Researcher: How does a binder cover a helical surface where greasy leucines and methionines lie right beside charged glutamates and aspartate? That is the problem at this site on the co-chaperone protein HscB homolog from Pasteurellaceae.

The target sequence is MRNPFSLFNLPVQFQIDNAQLSERYLALQKQFHPDNFANESADKQLAALQQSADVNEALQILKDPIARATAIIEINTGIVKNLEENSRQDLDFLMQHMEWHEKLDSIENSRSEQQLAGFLKQIKTEQRNVEQQLATLLNQQQWQKADLLTERLRYFKKLIIQIEKVEEKLLEY

The starting minibinder, 69 residues long, is PPVPLSDADRRSLEQIALLIEVIGQFVELLVSGEGDEEDEQAVAALLGFLRRRIAPYVNRRAAARRAAQ

The two are predicted to dock like this:
Amino acid sequence: MRNPFSLFNLPVQFQIDNAQLSERYLALQKQFHPDNFANESADKQLAALQQSADVNEALQILKDPIARATAIIEINTGIVKNLEENSRQDLDFLMQHMEWHEKLDSIENSRSEQQLAGFLKQIKTEQRNVEQQLATLLNQQQWQKADLLTERLRYFKKLIIQIEKVEEKLLEY
Amino acid sequence: PPVPLSDADRRSLEQIALLIEVIGQFVELLVSGEGDEEDEQAVAALLGFLRRRIAPYVNRRAAARRAAQ
Repeated sequence: MRNPFSLFNLPVQFQIDNAQLSERYLALQKQFHPDNFANESADKQLAALQQSADVNEALQILKDPIARATAIIEINTGIVKNLEENSRQDLDFLMQHMEWHEKLDSIENSRSEQQLAGFLKQIKTEQRNVEQQLATLLNQQQWQKADLLTERLRYFKKLIIQIEKVEEKLLEY
Repeated sequence: PPVPLSDADRRSLEQIALLIEVIGQFVELLVSGEGDEEDEQAVAALLGFLRRRIAPYVNRRAAARRAAQ
């Protein structure tokens, strides 16, 4: 993927003006709207559809803090992340992640809605703290440390999805 | 029709796969002679998590064999 920030004429940084992003997104989609190409060749109509899809993909990257941070790091370092190497670099967090999954299993087995709600709140608070630290590290151009925090956010996202699935299962009864 | 893998089973298998991958990275370090005591302790801790994750499947299989007899 080429630089999604350049597609919207935005600076390469973690902080994004969401109103500006939305405005530029709508302008690009209006530019590539099928009505503008109705009298053009089939090749030009296909190219416009592809450009509209590229704009949509870039929007999804910029709206997601994890994908946004990953893009910023890749743009500034030229390095495509290797998940295998990153896992070994943050052993303490990996062990915490495993302990959290064991706690989720225990809560699910006890079917405690109160403990599950408290656990979800705890995990979301930890996630927000890591997002704040990530923003700071990106502003300081500490790319390696920022990359570690993007990996932590991926673990939080997966864990939160699993907590919500357990919550849904408990409500079915 | 075959019984689908439960969400809990899928979650456990994903954690098992992650543990195996990371344990392998540390074992490669130890085999190369570059590992130290902290790396050995890391492997031991990770194996503890792995054993706990596998135990329910071993117990489930043992119970299934007894029921089939």

Modeller: All structures and effects on binding here are computed, not measured. The binder meets the site with two helices, laying hydrophobic side chains over the target's Leu91, Leu94, Met95 and Met98 and pairing arginines with its Glu102, Asp105 and Glu108. Each variant is compared with the reference, the best design so far.

Researcher: What comes of tryptophan in place of Arg11, on the binder's first helix?

Modeller: The ranking is essentially unchanged. Arg11 forms salt bridges with the target's Asp105 and Glu108 and lies against His101, Leu104 and Gln162. Tryptophan gives up the bridges and Leu104 but reaches target Lys158, so its broad ring may make up for the lost charge pairing. The reference keeps arginine.

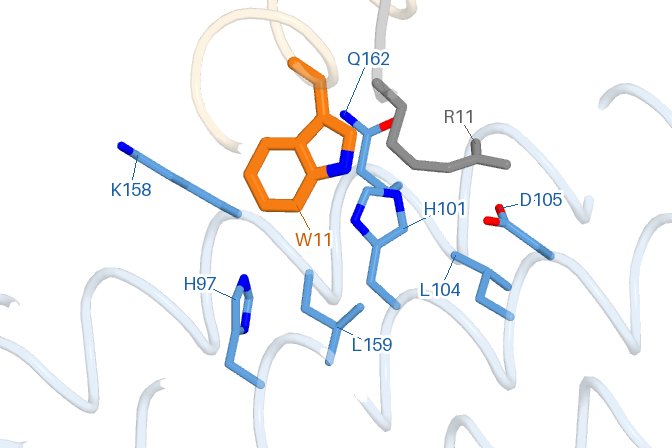
Tryptophan in place of Arg11, with the old side chain gray, the new one orange and target residues, including His101, Asp105 and Lys158, blue. Here and below, any dashes link polar atoms that lie close in one sampled model; a bond that most other predictions lack is treated as absent in the text.

Researcher: And aspartate in place of Leu18 with tyrosine in place of Phe26, on the same helix?

Modeller: That variant ranks lower. In the reference, Leu18 rests on the target's Leu94 and Met98, and Phe26 on its Arg88 and Leu91. The variant cannot be placed reliably. Burying a carboxylate among hydrophobic groups is a plausible cost, though the replacements are not separated.

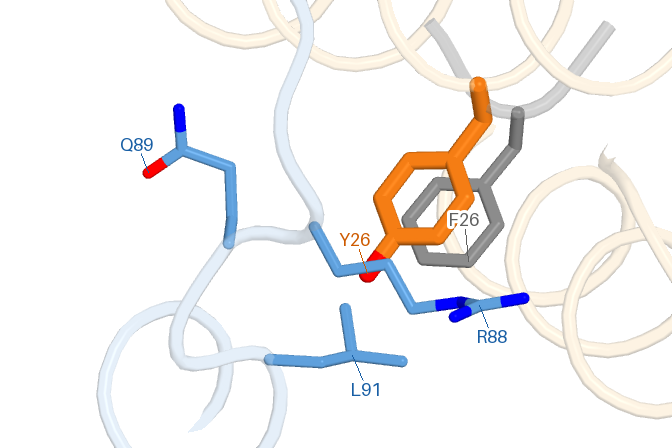
Tyrosine in place of Phe26, near target Arg88, Gln89 and Leu91.

Researcher: What about phenylalanine in place of Val22?

Modeller: The predicted effect is neutral, so valine stays. Both side chains touch target Leu94 from the first helix, and the ring also reaches Asn86. There seems to be room for bulk here, but little reward for it.

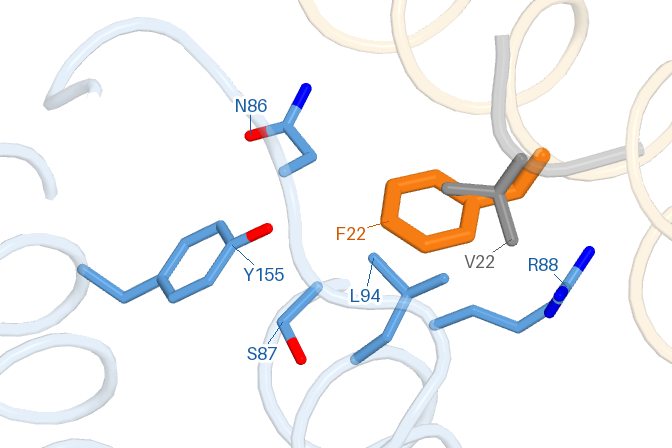
Phenylalanine in place of Val22, with target residues including Asn86 and Leu94.

Researcher: On the second helix, how does valine in place of Arg52 fare?

Modeller: It is expected to reduce affinity. Arg52 makes a salt bridge with target Glu102. The variant's binding geometry is uncertain, but a short, uncharged valine cannot supply that pairing, which probably explains the drop.

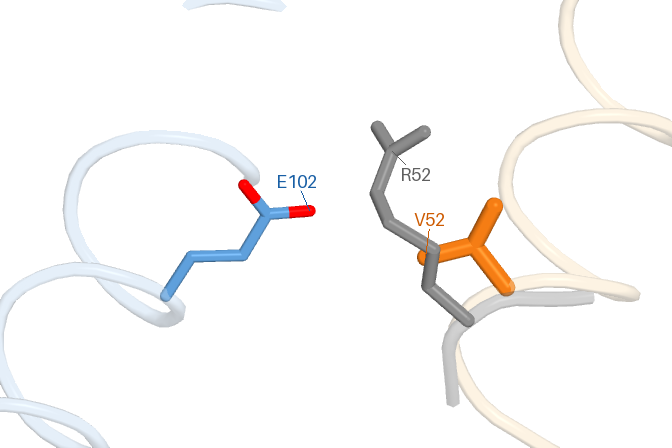
Valine in place of Arg52, beside target Glu102.

Researcher: Suppose there is valine in place of Leu29 and leucine in place of Ala42.

Modeller: The modelled interface deteriorates. Leu29, on the first helix, ordinarily meets target Arg88, while Ala42, on the second, meets target Leu91. No dependable arrangement emerges for the variant. Shortening one side chain could lose contact and enlarging the other could cause crowding, and either may be responsible.

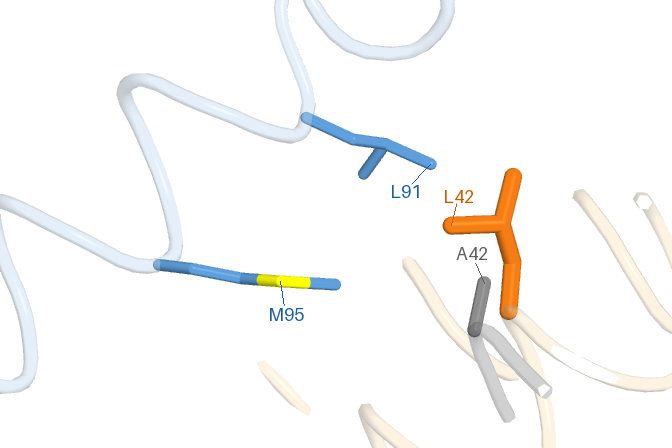
Leucine in place of Ala42, near target Leu91 and Met95.

Researcher: What does tyrosine in place of Arg10 do?

Modeller: Its predicted effect is negative. This first-helix arginine has no lasting contact with the target, and the variant's position is unresolved, so the contacts do not explain the result.

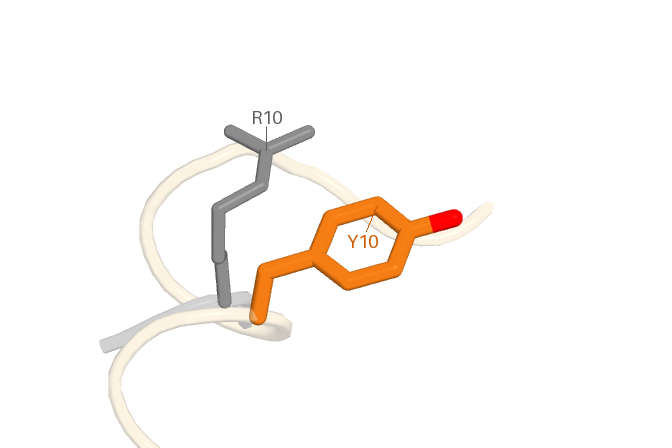
Tyrosine in place of Arg10, overlaid on the reference pose, with no target residue near enough to draw.

Researcher: And histidine in place of Leu19 together with tryptophan in place of Phe26?

Modeller: The pair ranks lower. From the first helix, Leu19 covers target Met98, and Phe26 leans on target Arg88 and Leu91. Where the new rings would sit is unclear. Histidine may be too polar, or tryptophan too large, but neither can be singled out.

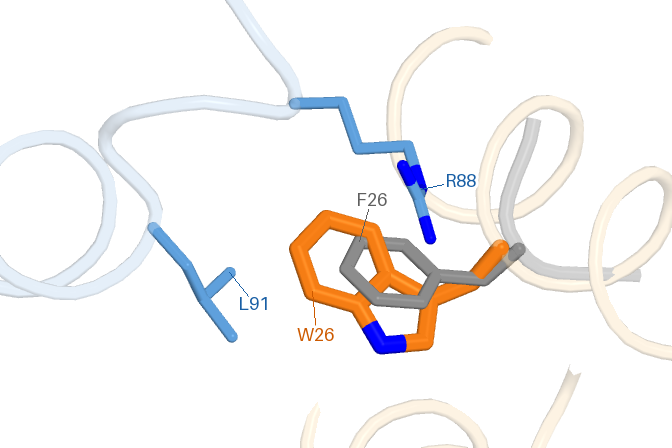
Tryptophan in place of Phe26, overlaid on the reference pose beside target Arg88 and Leu91.

Researcher: How about tyrosine in place of Ala42?

Modeller: Affinity is expected to fall. Alanine's methyl group sits against target Leu91, and with tyrosine the binder finds no convincing fit. Together with the earlier leucine variant, this suggests limited room at that point on the second helix.

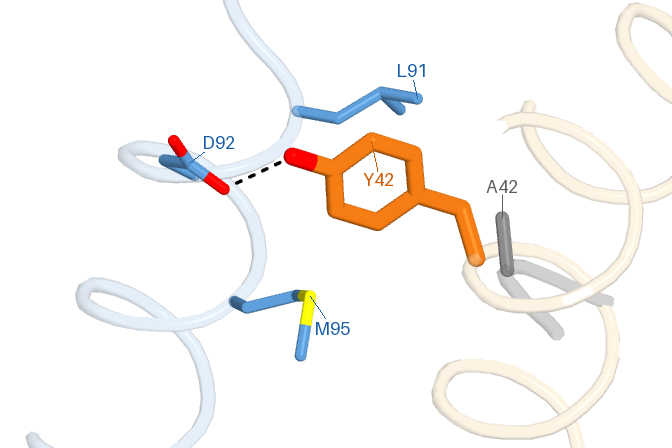
Tyrosine in place of Ala42, near target Leu91, Asp92 and Met95.

Researcher: What happens with phenylalanine in place of Leu19?

Modeller: The predicted effect is negative. Leucine contacts target Met98, whereas the new ring's contacts cannot be assigned with confidence. Phenylalanine is hydrophobic too, so shape may matter: both variants with a flat ring here rank below the one with branched leucine.

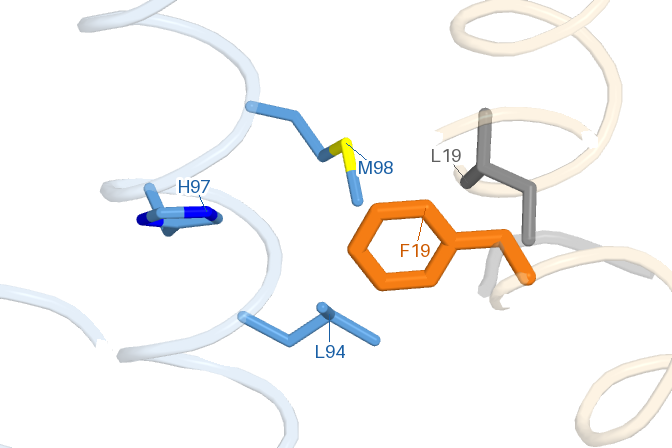
Phenylalanine in place of Leu19, overlaid on the reference pose by target Leu94, His97 and Met98.

Researcher: And alanine in place of Pro56, in the second helix?

Modeller: This variant ranks far higher and becomes the reference. Neither residue holds a steady contact with the target, and binder Arg11 even loses its touch on target His101, so contacts do not account for the gain. The likely cause lies in the backbone. Proline lacks the amide hydrogen needed for helical hydrogen bonding, whereas alanine favors a helix and may steady the segment carrying the binder's Phe49, Arg52 and Arg53.

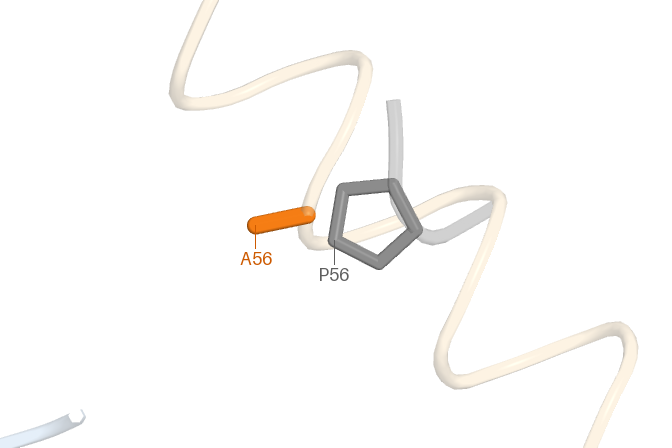
Alanine in place of Pro56, with no target residue close enough to show.

Researcher: With Ala56 carried forward, what follows from arginine in place of Phe49?

Modeller: The modelled interface deteriorates sharply. From the second helix, Phe49 spans the target's Met95, Met98, Glu99 and Glu102. Arginine might seem suited to those glutamates, yet no trustworthy complex results. The ring probably matters because it covers the methionines and the nonpolar stems of the acids.

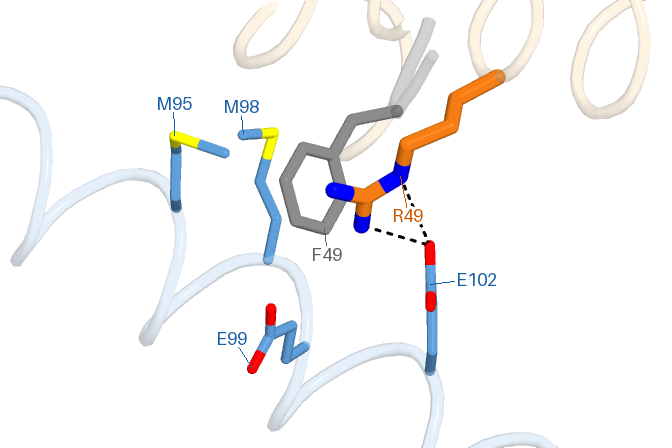
Arginine in place of Phe49, among target Met95, Met98, Glu99 and Glu102.

Researcher: What of asparagine in place of Arg11 plus serine in place of Arg52?

Modeller: Together they are expected to reduce affinity greatly. Asn11 keeps only target Gln162, losing Leu104 and the salt bridges to Asp105 and Glu108. Ser52 offers target Glu102 a hydrogen bond instead of a salt bridge. Elsewhere, binder Asp7 gains a bridge to target Lys165, while binder Leu18 slips off target Met98. Small neutral groups seem poor substitutes for long cations along this acidic stretch, although each replacement's share is unknown.

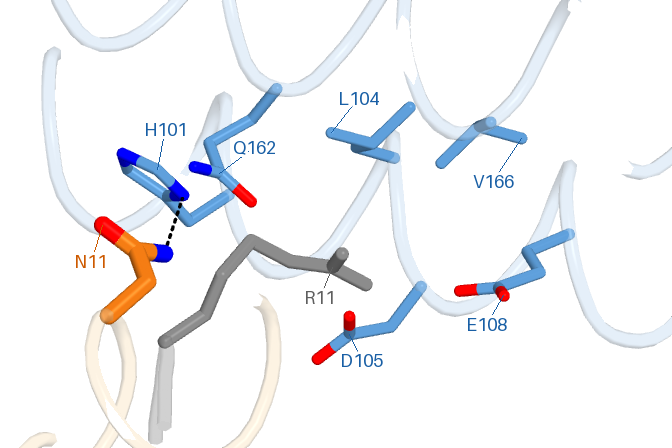
Asparagine in place of Arg11, with target residues including Asp105, Glu108 and Gln162.

Researcher: How does asparagine in place of Phe49 compare with the reference?

Modeller: It ranks far lower. No reliable pose shows the new contacts, but a small polar amide would presumably leave the target's Met95 and Met98 without the cover that the ring provides.

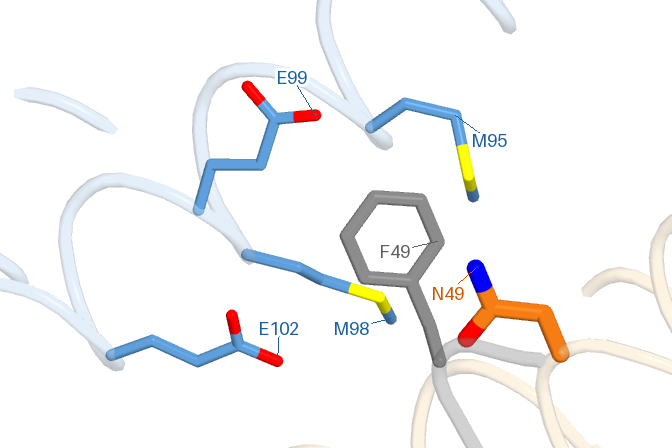
Asparagine in place of Phe49, facing target Met95, Met98, Glu99 and Glu102.

Researcher: And isoleucine in place of Phe49?

Modeller: The predicted effect is strongly negative. The binder's placement is again uncertain, so hydrophobic character alone appears insufficient. Shorter, beta-branched isoleucine probably cannot stretch from target Met95 to Glu102 as the flat ring does.

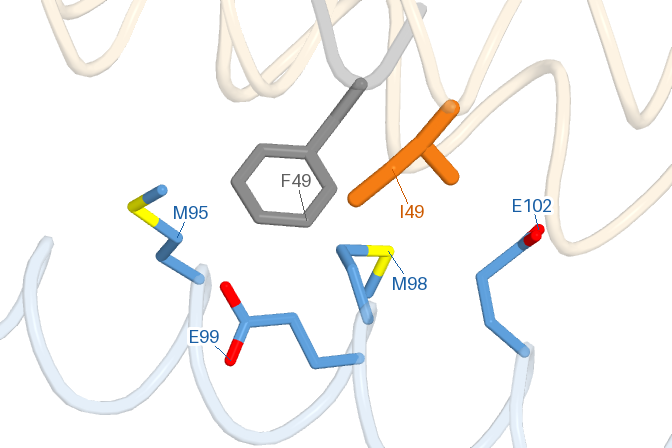
Isoleucine in place of Phe49, beside target Met95, Met98, Glu99 and Glu102.

Researcher: What about tyrosine in place of Phe26 with phenylalanine in place of Arg53?

Modeller: The modelled interface improves, and both pass into the reference. Tyr26 keeps target Leu91 but lets go of Arg88. On the second helix, Phe53 trades a salt bridge with target Asp105 for contact with Met98, His101 and Glu102. Binder Gln15 gains a hydrogen bond to target His97, and binder Arg11 and Ala42 regain their contacts with target His101 and Leu91, respectively. The new ring may extend the nonpolar cover beside binder Phe49, but neither replacement is tested alone, so the credit belongs to the pair.

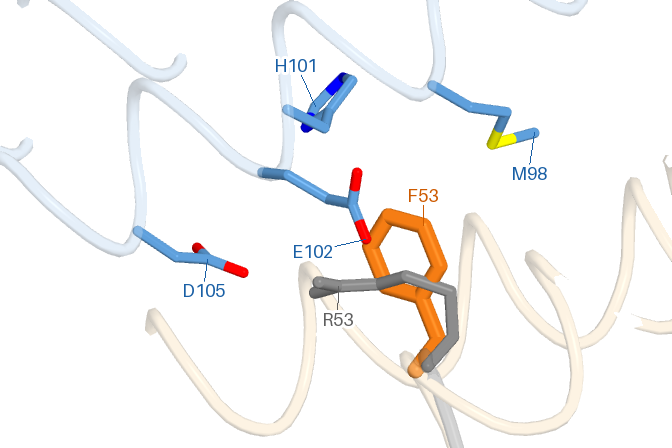
Phenylalanine in place of Arg53, near target Met98, His101, Glu102 and Asp105.

Researcher: And serine in place of Glu38 with arginine in place of Gln41?

Modeller: The variant ranks about level with the reference, which stands. Neither second-helix position engages the target consistently, before or after, which may be why the shift in charge matters little.

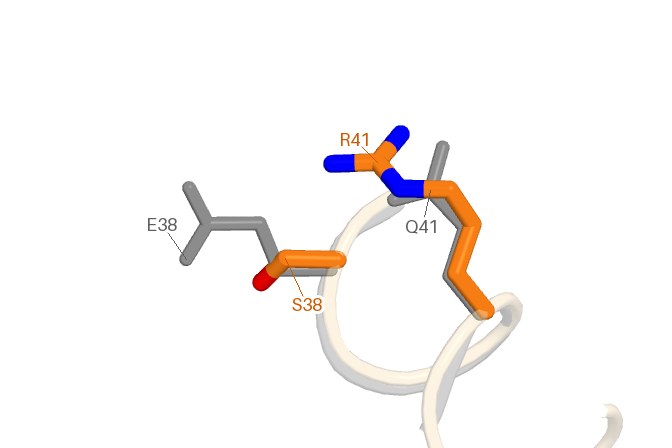
Serine in place of Glu38 and arginine in place of Gln41, with no target residue within drawing range.

Researcher: Which design ranks highest overall?

Modeller: The one carrying Tyr26, Phe53 and Ala56. It ranks far above the start, and its interface is predicted with confidence.

Its sequence is PPVPLSDADRRSLEQIALLIEVIGQYVELLVSGEGDEEDEQAVAALLGFLRRFIAAYVNRRAAARRAAQ

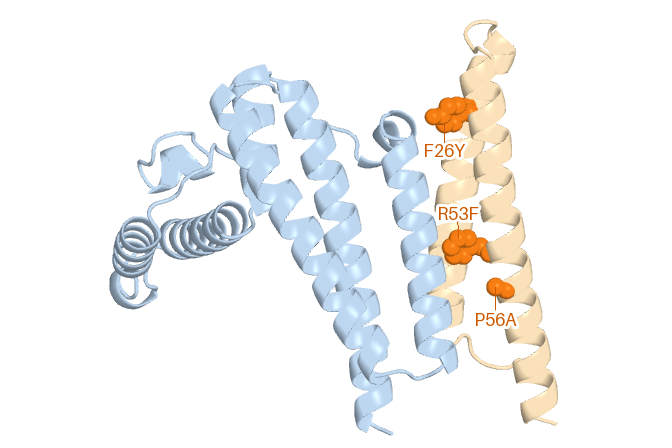
The whole final complex, with the target pale blue, the binder pale orange and side chains that differ from the start as orange spheres.

Researcher: So what does this target want from a binder?

Modeller: The predictions favor a fitted hydrophobic face over the target's Leu91, Leu94, Met95 and Met98. On the binder, that means an aromatic ring at Phe49, aliphatic side chains at Leu18 and Leu19, and a small one at Ala42, with Val22, Ala45 and Leu46 completing the surface. Tyr26 and Phe53 are favored as a pair. At the polar edge, Gln15 hydrogen-bonds to target His97, Arg52 pairs with target Glu102, and Arg11 with target Asp105 and Glu108, though tryptophan serves about as well at position 11.

They disfavor arginine, asparagine or isoleucine at 49, rings at 19, bulk at 42, trimming both Arg11 and Arg52, and possibly a charge at 18. Positions without steady target contact count too: the predictions prefer arginine to tyrosine at 10 and, by a wide margin, helix-forming alanine to proline at 56.